# Side-chain replacements in a minibinder against an archaeal HEAT repeat protein

The binder covers a largely helical surface of a HEAT repeat domain-containing protein from Euryarchaeota, where aromatic and aliphatic side chains lie among charged ones. It is a 66-residue minibinder that meets this surface with an N-terminal loop and two helices.

Target sequence: MLETENLDVEGIISQVEKDGMEDLINLGRDKDFRIRWNCARIISYILERDPEKIKELKNLLMEMLSDHHRLVRNWASISVLKVARKRPELLGEIAEPYLERFIGGDDYEKFDSLKLLEYIKRNNPKVFEKFKDRIVELSKDDNPVVRYQAKRVLEE

Starting binder: NKPYAKLYADAEDAKLWIIMHKRRIKQNKEEAKTADGDRAKQLRMEVEFYKKELKKAQMGLAEFEQ

Co-folded model of the target and the binder:
């Protein structure tokens, strides 16, 4: 458990490339949030290198986005946003559940939702329009950073 | 090569992330004052994560402004 803070990212990625995703996916469902948290971290590095892998990780990522622990949710969100920024077409059906989970959440989750909407606006205008009224509401949010990002997304 | 700027869409994006990280750090420190031991430990772990992300955002902003 303490060794999870000294995670060998490159070694774990090499092992996943050799043996496949199944062991990583099982670790992402571990009862110990620190193991799930480190799994979400590894996933973010994998997806930065190979966004196509999101297709194999979709179900796990959606589970992690609802995790009880904020660090697991934060890293799962980072992973989704990394794909959305570079390859928004790969998100497929993840964008709506992500937004339904996060757009009404805490300040970070609201901000992350607005970043996702910024990244997918051109590629997936149907999802964007579905959430447009929520963006308008966020432009009046108590958090000035959330308000600013919401206004920025609407003006494009 | 600008290894930190590439993490953000532009300088304004990096500025927004700096503010968000600072707010989360402050919120976690406040909550930790009244949390029980396990919760307080989790909140302090989150603070250390956000401090690292704050440093990345600050370096990214500096790279955009070079």
């Amino acid at each position: 458990m303490l060794e999870t803070e000294n995670l060998d990212v490159e070694g774990i990625i090499s092992q996943v490339e050799k043996d496949g995703m199944e062991d990583l996916i099982n670790l992402g469902r571990d009862k110990d949030f620190r193991i799930r948290w480190n799994c979400a971290r590894i996933i973010s590095y994998i997806l930065e290198r190979d966004p196509e892998k999101i297709k194999e990780l979709k179900n796990l990522l959606m589970e992690m986005l609802s995790d009880h622990h904020r660090l697991v949710r934060n890293w799962a969100s980072i992973s989704v946003l990394k794909v959305a920024r570079k390859r928004p077409e790969l998100l497929g059906e993840i964008a709506e559940p992500y937004l339904e989970r996060f757009i009404g959440g805490d300040d970070y989750e609201k901000f992350d939702s607005l970043k996702l909407l910024e990244y997918i606006k051109r590629n997936n205008p149907k999802v964007f329009e579905k959430f447009k009224d929520r963006i308008v509401e966020l432009s009046k949010d108590d958090n000035p950073v959330v308000r600013y990002q919401a206004k920025r997304v609407l003006e494009e | 090569n600008k290894p930190y700027a590439k993490l953000y869409a532009d300088a304004e994006d990096a500025k927004l992330w700096i503010i968000m990280h600072k707010r989360r750090i402050k919120q976690n420190k406040e909550e930790a004052k009244t949390a029980d031991g396990d919760r307080a430990k989790q909140l302090r772990m989150e603070v250390e994560f956000y401090k690292k992300e704050l440093k990345k955002a600050q370096m990214g902003l500096a790279e955009f402004e070079q």

All structures and all effects of sequence changes are computed predictions, not measurements. Each variant is built on and compared with the reference, the best design up to that point.

## 1. Leu16→Ile/Trp17→Val

If the binder takes on Leu16→Ile/Trp17→Val, its engagement with the target will likely be impaired. In the starting design, these first-helix residues cover the target's Phe111, with Leu16 also reaching Val145 and Tyr148, and Trp17 reaching Tyr108. The variant has no reliable docked structure. Lost aromatic surface and two β-branched residues, which suit helices less well, are both possible causes.

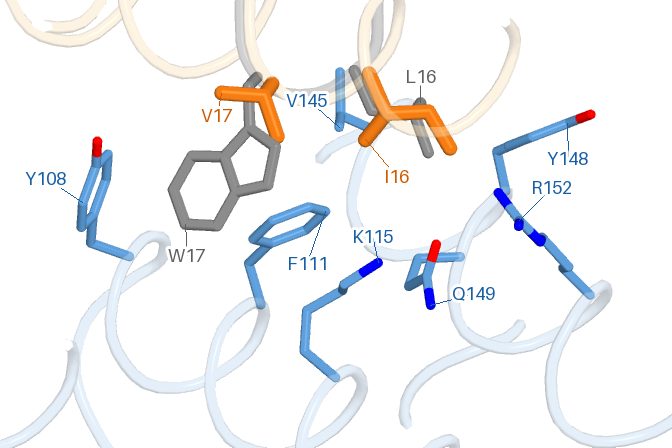
Leu16→Ile/Trp17→Val near target Tyr108, Phe111, Val145 and Tyr148, with old side chains in gray, new ones in orange and target residues in blue. Here and below, any dashes link polar atoms that lie close in one sampled model; the text follows the consensus of the predictions, so the two can differ.

## 2. Ala9→Ser/Glu12→Asp

The Ala9→Ser/Glu12→Asp variant is predicted to bind better and becomes the reference. In the loop, Ala9 only grazes the target's Arg85, while Ser9 also lies at the edge of Lys115, Glu118 and Tyr119. On the first helix, the shorter Asp12 loosens contact with the target's Tyr148. A hydroxyl may suit these polar surroundings, but such faint contacts do not explain the gain.

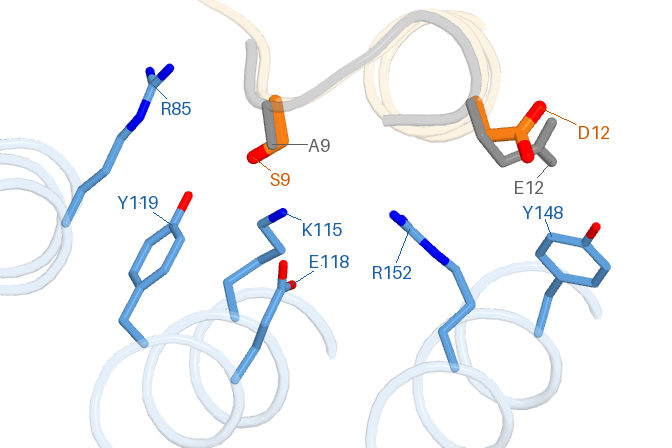
Ala9→Ser/Glu12→Asp with target Arg85, Lys115, Glu118, Tyr119 and Tyr148.

## 3. Met45→Trp

Met45→Trp makes essentially no difference to predicted binding, and the reference stands. On the second helix, the indole keeps methionine's contacts with the target's Phe33 and Trp37 and exchanges Arg34 for Leu71. The binder's Phe49 and Tyr50 gain packing, but Asp10 and Asp13 lose salt bridges to the target's Arg152 and Lys115, respectively. These changes may offset one another.

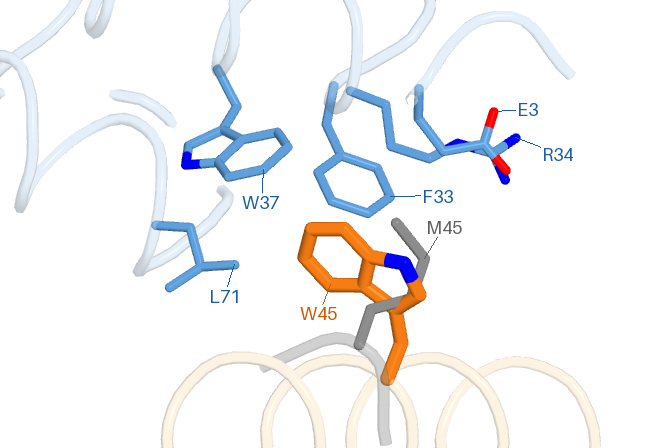
Met45→Trp with target Phe33, Arg34, Trp37 and Leu71.

## 4. Leu16→Tyr

With Leu16→Tyr, engagement with the target will likely be severely impaired, so leucine stays. Leu16 fits against the target's Phe111, Val145 and Tyr148, whereas the tyrosine variant cannot be placed with confidence. This hydrophobic patch appears to have little room for a long, rigid ring ending in a hydroxyl.

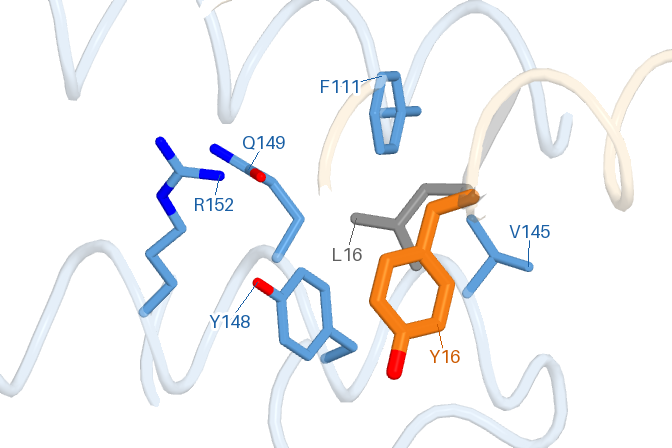
Leu16→Tyr with target Phe111, Val145 and Tyr148.

## 5. Phe49→Val

The Phe49→Val variant shows neither gain nor loss in predicted binding and is set aside. On the second helix, Phe49 rests on the target's Leu71 and Trp75. The smaller valine contacts Trp37 instead, while the binder's Glu53 comes to lie against Trp75. An aromatic ring seems dispensable here, perhaps because a neighbor can cover part of the same surface.

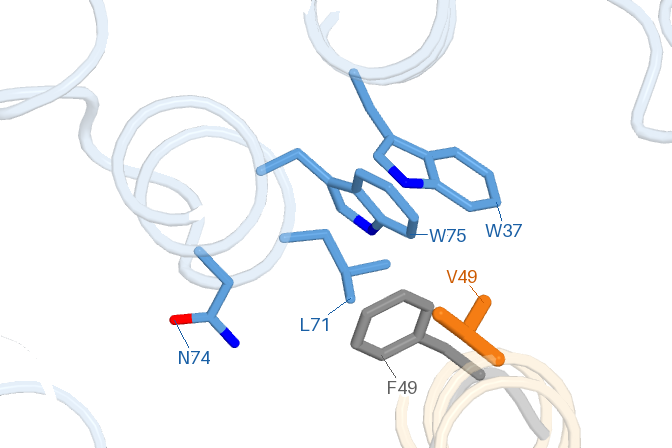
Phe49→Val with target Trp37, Leu71 and Trp75.

## 6. Gln27→His

Gln27→His is predicted to improve binding by a large margin and is carried forward. On the first helix, Gln27 makes only marginal contact with the target's Asp107, whereas histidine packs against Tyr108 and hydrogen-bonds to it. A flat, polar imidazole is a natural partner for tyrosine. The benefit may extend to the second helix, where the binder's Lys41 now meets the target's Glu5 and the binder's Glu46 forms hydrogen bonds with the target's Trp37 and Trp75.

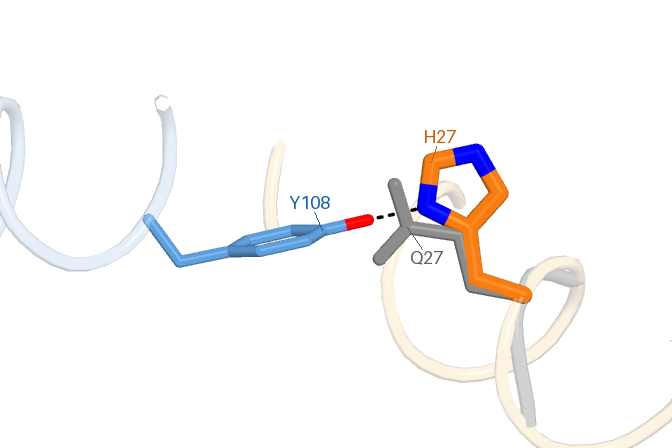
Gln27→His beside target Tyr108, with the old binder laid onto the new pose.

## 7. Leu7→Tyr/Met20→Leu

If the binder takes on Leu7→Tyr/Met20→Leu, its engagement is expected to weaken, and the pair is not kept. Loop residue Leu7 is barely in contact, while Tyr7 hydrogen-bonds to the target's Glu48 and, through the backbone, to Arg85. On the first helix, Leu20 retains methionine's contacts with the target's Tyr108 and Phe111 but trades Val145 for Asp107. The binder shifts, and its Asp12 and Trp17 lose packing on the target's Tyr148 and Lys115. The new loop bonds may not repay the disturbed seating of the helix.

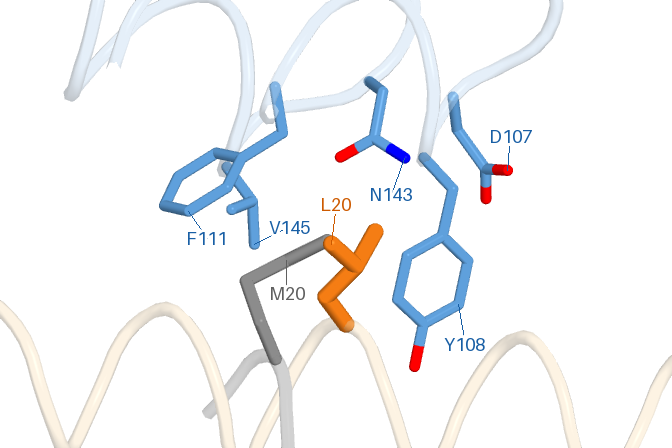
Met20→Leu with target Asp107, Tyr108, Phe111 and Val145.

## 8. Gln42→Arg/Glu46→Asp

The Gln42→Arg/Glu46→Asp variant is expected to bind better and becomes the reference. Both positions lie on the second helix. Arg42 keeps glutamine's contact with the target's Trp37 and exchanges Leu71 for Arg34. Asp46, like glutamate, hydrogen-bonds to the target's Trp37 and Trp75, while the binder's Arg24 and Tyr50 lose bonds to Asn74. Arginine pairs well with aromatic rings, and a shorter acid has less flexibility to lose on binding, but neither replacement can be credited alone.

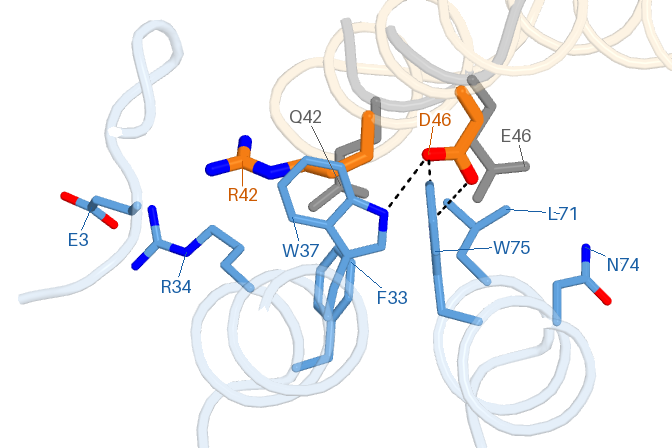
Gln42→Arg/Glu46→Asp with target Arg34, Trp37, Leu71 and Trp75.

## 9. Asp13→Trp/Arg24→Leu

Asp13→Trp/Arg24→Leu severely impairs modelled binding and is rejected. On the first helix, Asp13 forms salt bridges with the target's Lys115 and Arg152, despite the nearby Glu118. Arg24 lies on the target's Tyr108, close to the like charge of Arg70. No dependable binding mode emerges for the variant. Putting a bulky, neutral ring between two cations plausibly costs more than any relief of repulsion at position 24.

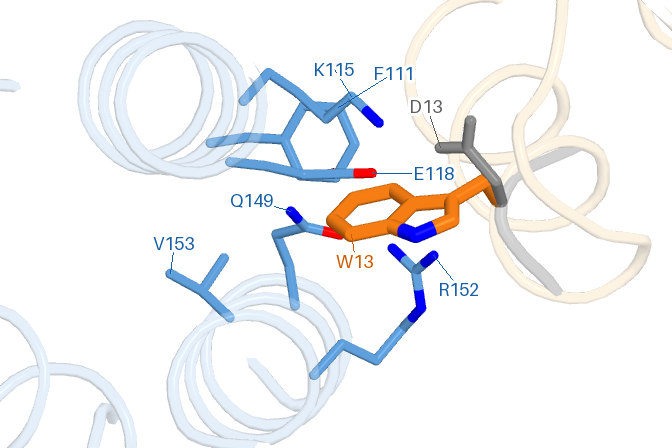
Asp13→Trp near target Lys115, Glu118 and Arg152, with the variant laid onto the earlier design's pose.

## 10. His27→Gln/Met45→Ala

With His27→Gln/Met45→Ala, engagement will likely be preserved, and the reference is unchanged. Gln27 still packs against the target's Tyr108, without histidine's hydrogen bond. Ala45 keeps methionine's contact with the target's Trp37 but not Glu5, and the binder's Arg42 gains a hydrogen bond to the backbone of target Glu3. Despite its earlier benefit, histidine seems not to be essential in this background, so its hydrogen bond may explain only part of that gain.

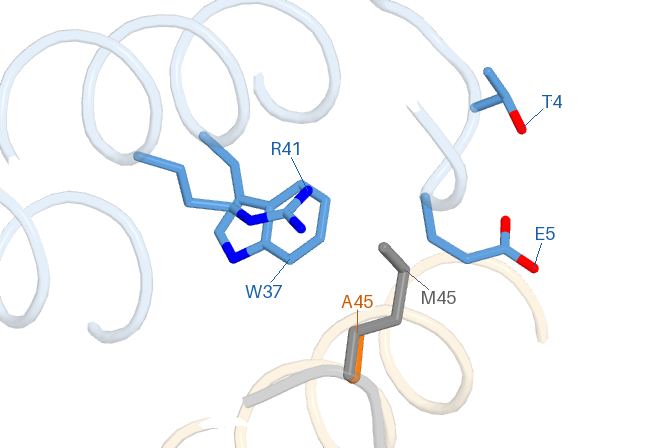
Met45→Ala with target Glu5 and Trp37.

## 11. Arg39→Gln/Met45→Ile

The Arg39→Gln/Met45→Ile variant is predicted to bind about as well as the reference and is not adopted. On the second helix, Gln39 removes a positive charge near the target's Arg70 and only skims Phe33, His69 and Leu71. Ile45 reproduces methionine's packing on the target's Glu5 and Trp37, and the binder's Arg24 and Tyr50 regain their bonds to Asn74. The repulsion at position 39 appears minor, and position 45 again looks permissive.

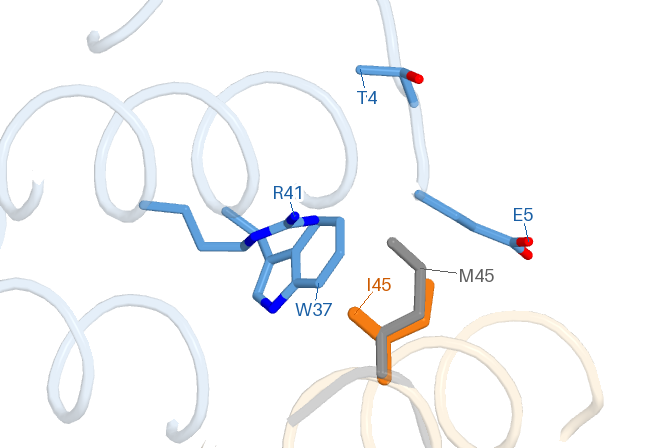
Met45→Ile with target Glu5 and Trp37.

## 12. Arg42→Lys/Lys56→Arg

Arg42→Lys/Lys56→Arg is expected to impair binding and is discarded. Lys42 contacts the target's Arg34 and Trp37 as arginine does. Farther along the second helix, Arg56 turns a marginal contact with the target's Glu48 into a salt bridge. On the first helix, however, Asp13 loses its bridge to the target's Arg152 and Leu16 leaves Val145. These distant losses, or the absence of a flat guanidinium beside Trp37, may outweigh the new ion pair.

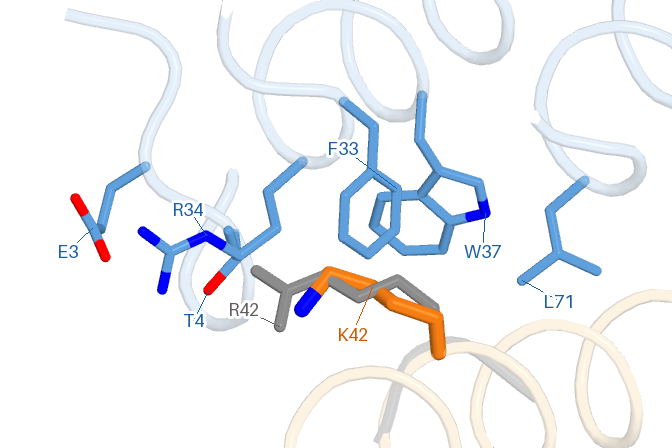
Arg42→Lys with target Arg34 and Trp37.

## 13. Asp12→Glu/Asp46→Glu

If the binder takes on Asp12→Glu/Asp46→Glu, its engagement will likely be reduced, so both aspartates stay. In the current reference, Asp12 both packs against and hydrogen-bonds to the target's Tyr148; glutamate keeps only the bond. Glu46 holds the target's Trp75 but loses the hydrogen bond to Trp37. Despite new hydrogen bonds elsewhere, the binder's Asp13, Leu16 and Leu43 part from the target's Arg152, Val145 and Leu71, respectively. The extra length of one or both acids may hinder close seating.

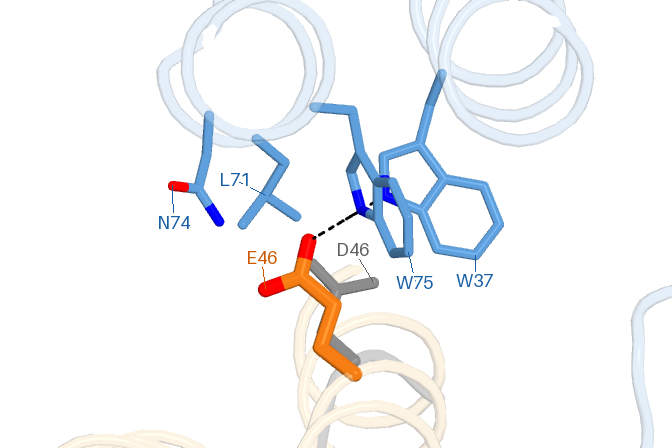
Asp46→Glu with target Trp37, Leu71 and Trp75.

## 14. Lys6→Met

The Lys6→Met variant brings no predicted gain or loss, and lysine is retained. Either side chain at this loop position only brushes the target's Arg85, which may explain why removing the charge matters little. A new salt bridge from the binder's Arg42 to the target's Glu5 has no evident benefit.

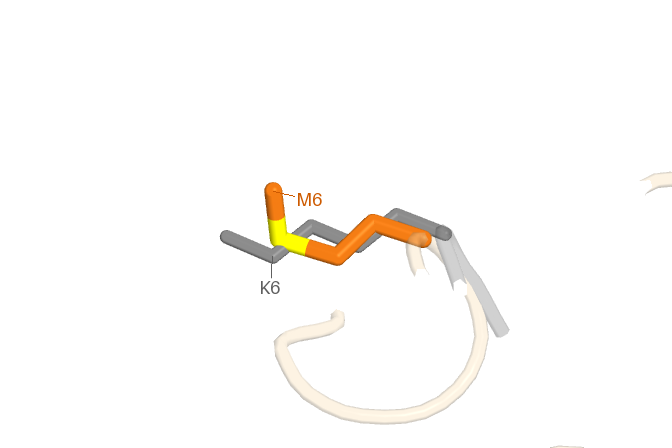
Lys6→Met, with no target residue close enough to be drawn.

## 15. Leu16→Met/Arg24→Tyr

Leu16→Met/Arg24→Tyr greatly weakens predicted binding and is rejected. The binder docks in a different arrangement. Leu16 contacts the target's Phe111, Val145, Tyr148 and Gln149, but Met16 lies on Tyr108, while position 24 moves from Tyr108 to Phe111 and Lys115. The first helix thus loses its register, possibly because flexible methionine anchors it less well or because the added tyrosine favors another site.

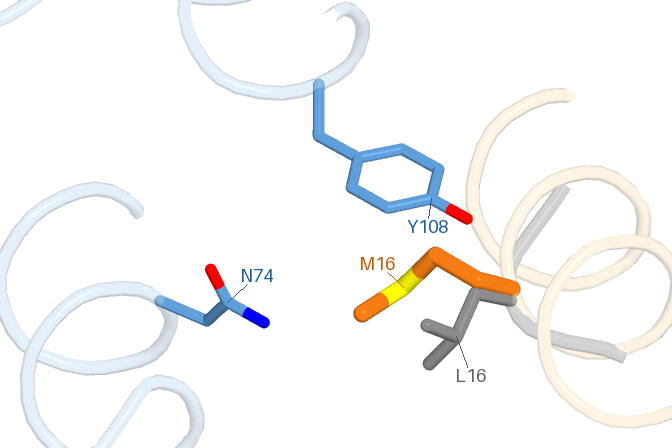
Leu16→Met with target Asn74 and Tyr108, with the old binder laid onto the new pose.

## 16. Phe49→Tyr

With Phe49→Tyr, engagement will likely be maintained, and the reference stands. Both rings lie on the target's Trp75 and Ile78, and the added hydroxyl finds no hydrogen-bond partner on the target. The binder's Arg42 again gains a bridge to the target's Glu5. Together with the valine variant, this suggests that position 49 accepts a range of shapes.

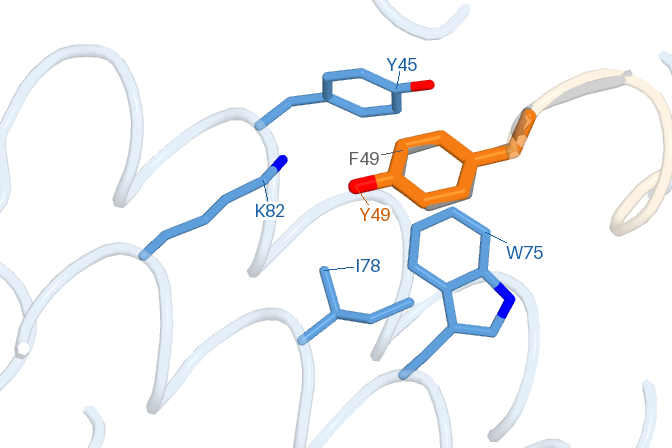
Phe49→Tyr with target Tyr45, Trp75, Ile78 and Lys82.

## 17. Asp13→Ser/Lys56→Arg

The Asp13→Ser/Lys56→Arg variant is predicted to bind far worse and is dropped. Serine cannot replace the salt bridges from Asp13 to the target's Lys115 and Arg152, and the model finds no convincing complex. Lys56 lies at the fringe of the interface near the target's Glu48, and arginine there still allowed docking in variant 12. The missing carboxylate is therefore the likelier cause.

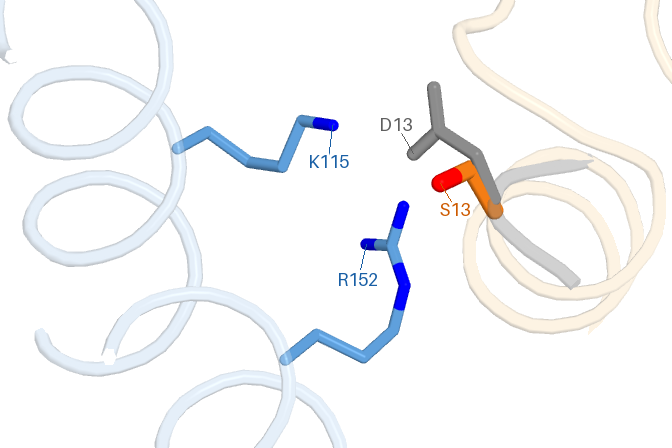
Asp13→Ser near target Lys115 and Arg152, with the variant laid onto the earlier design's pose.

## 18. Asp13→Gln

Asp13→Gln is predicted to impair binding severely, so aspartate stays. The binder shifts, leaving Gln13 in only faint contact with the target's Arg70 and Asp107 instead of paired with Lys115 and Arg152. The binder's Ser9 also loses a hydrogen bond to the target's Glu118, and Leu16 leaves Val145. This single replacement isolates position 13. In line with the tryptophan and serine variants, it suggests that a negative charge here holds the helix in place.

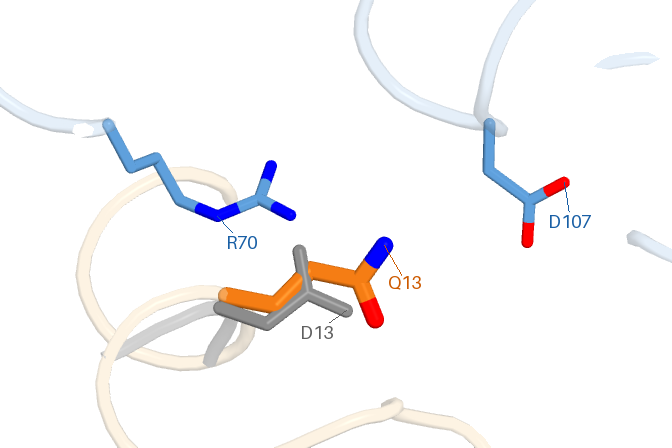
Asp13→Gln with target Arg70 and Asp107, with the old binder laid onto the new pose.

## 19. Asp46→Asn/Phe49→Tyr

If the binder takes on Asp46→Asn/Phe49→Tyr, its engagement will likely be preserved, and the reference is kept. Asn46 retains the hydrogen bond to the target's Trp75 but loses packing there and the bond to Trp37. Tyr49 covers the target's Trp75 and Ile78 as phenylalanine does. The target's Arg152 exchanges its salt bridge with binder Asp13 for a hydrogen bond with Ser9. A short, neutral acceptor seems sufficient at position 46.

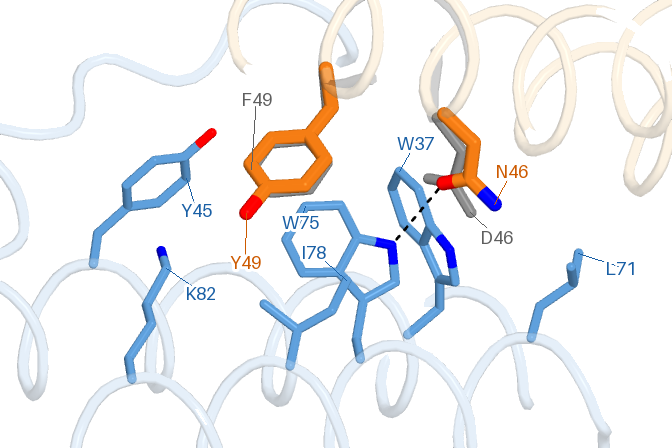
Asp46→Asn/Phe49→Tyr with target Trp37, Trp75 and Ile78.

## The best design and what the target favors

The best design is variant 8, which carries Ala9→Ser/Glu12→Asp/Gln27→His/Gln42→Arg/Glu46→Asp. Its interface is modelled with confidence, and its predicted binding is far better than that of the starting design.

Final binder: NKPYAKLYSDADDAKLWIIMHKRRIKHNKEEAKTADGDRAKRLRMDVEFYKKELKKAQMGLAEFEQ

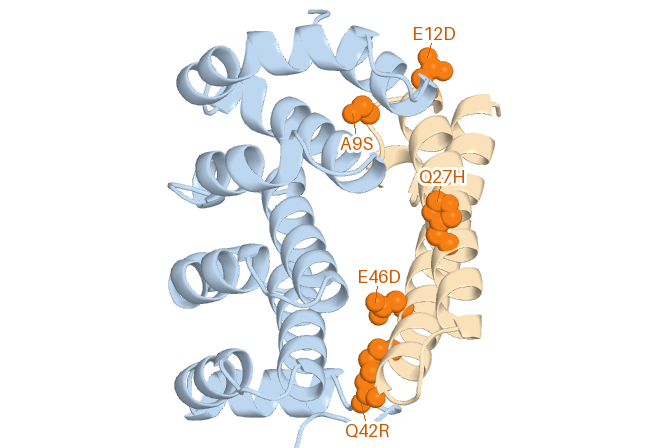
The whole final complex, with the target in pale blue, the binder in pale orange and side chains that differ from the start as orange spheres.

The predictions favor a precisely seated first helix, with aspartate at binder position 13 facing the target's Lys115 and Arg152, and leucine at 16 against Phe111, Val145 and Tyr148. Every variant that changes either position fares worse. The binder's Trp17 and Met20 extend this hydrophobic surface, and Arg24 lies on the target's Tyr108, although none of the three is tested alone. Histidine at 27, also against Tyr108, gives the largest predicted gain, though glutamine is tolerated in a later paired variant.

The predictions also favor serine at 9 with aspartate at 12, near the target's Glu118 and Tyr148, and arginine at 42 with a short hydrogen-bond acceptor at 46, against its Trp37 and Trp75. Binder positions 6, 39, 45 and 49 tolerate the replacements tried, without benefit. The changes to avoid are neutralizing position 13, reshaping position 16, lengthening the acids at 12 and 46 together, and adding peripheral contacts at the expense of the first helix's packing on the target's Val145.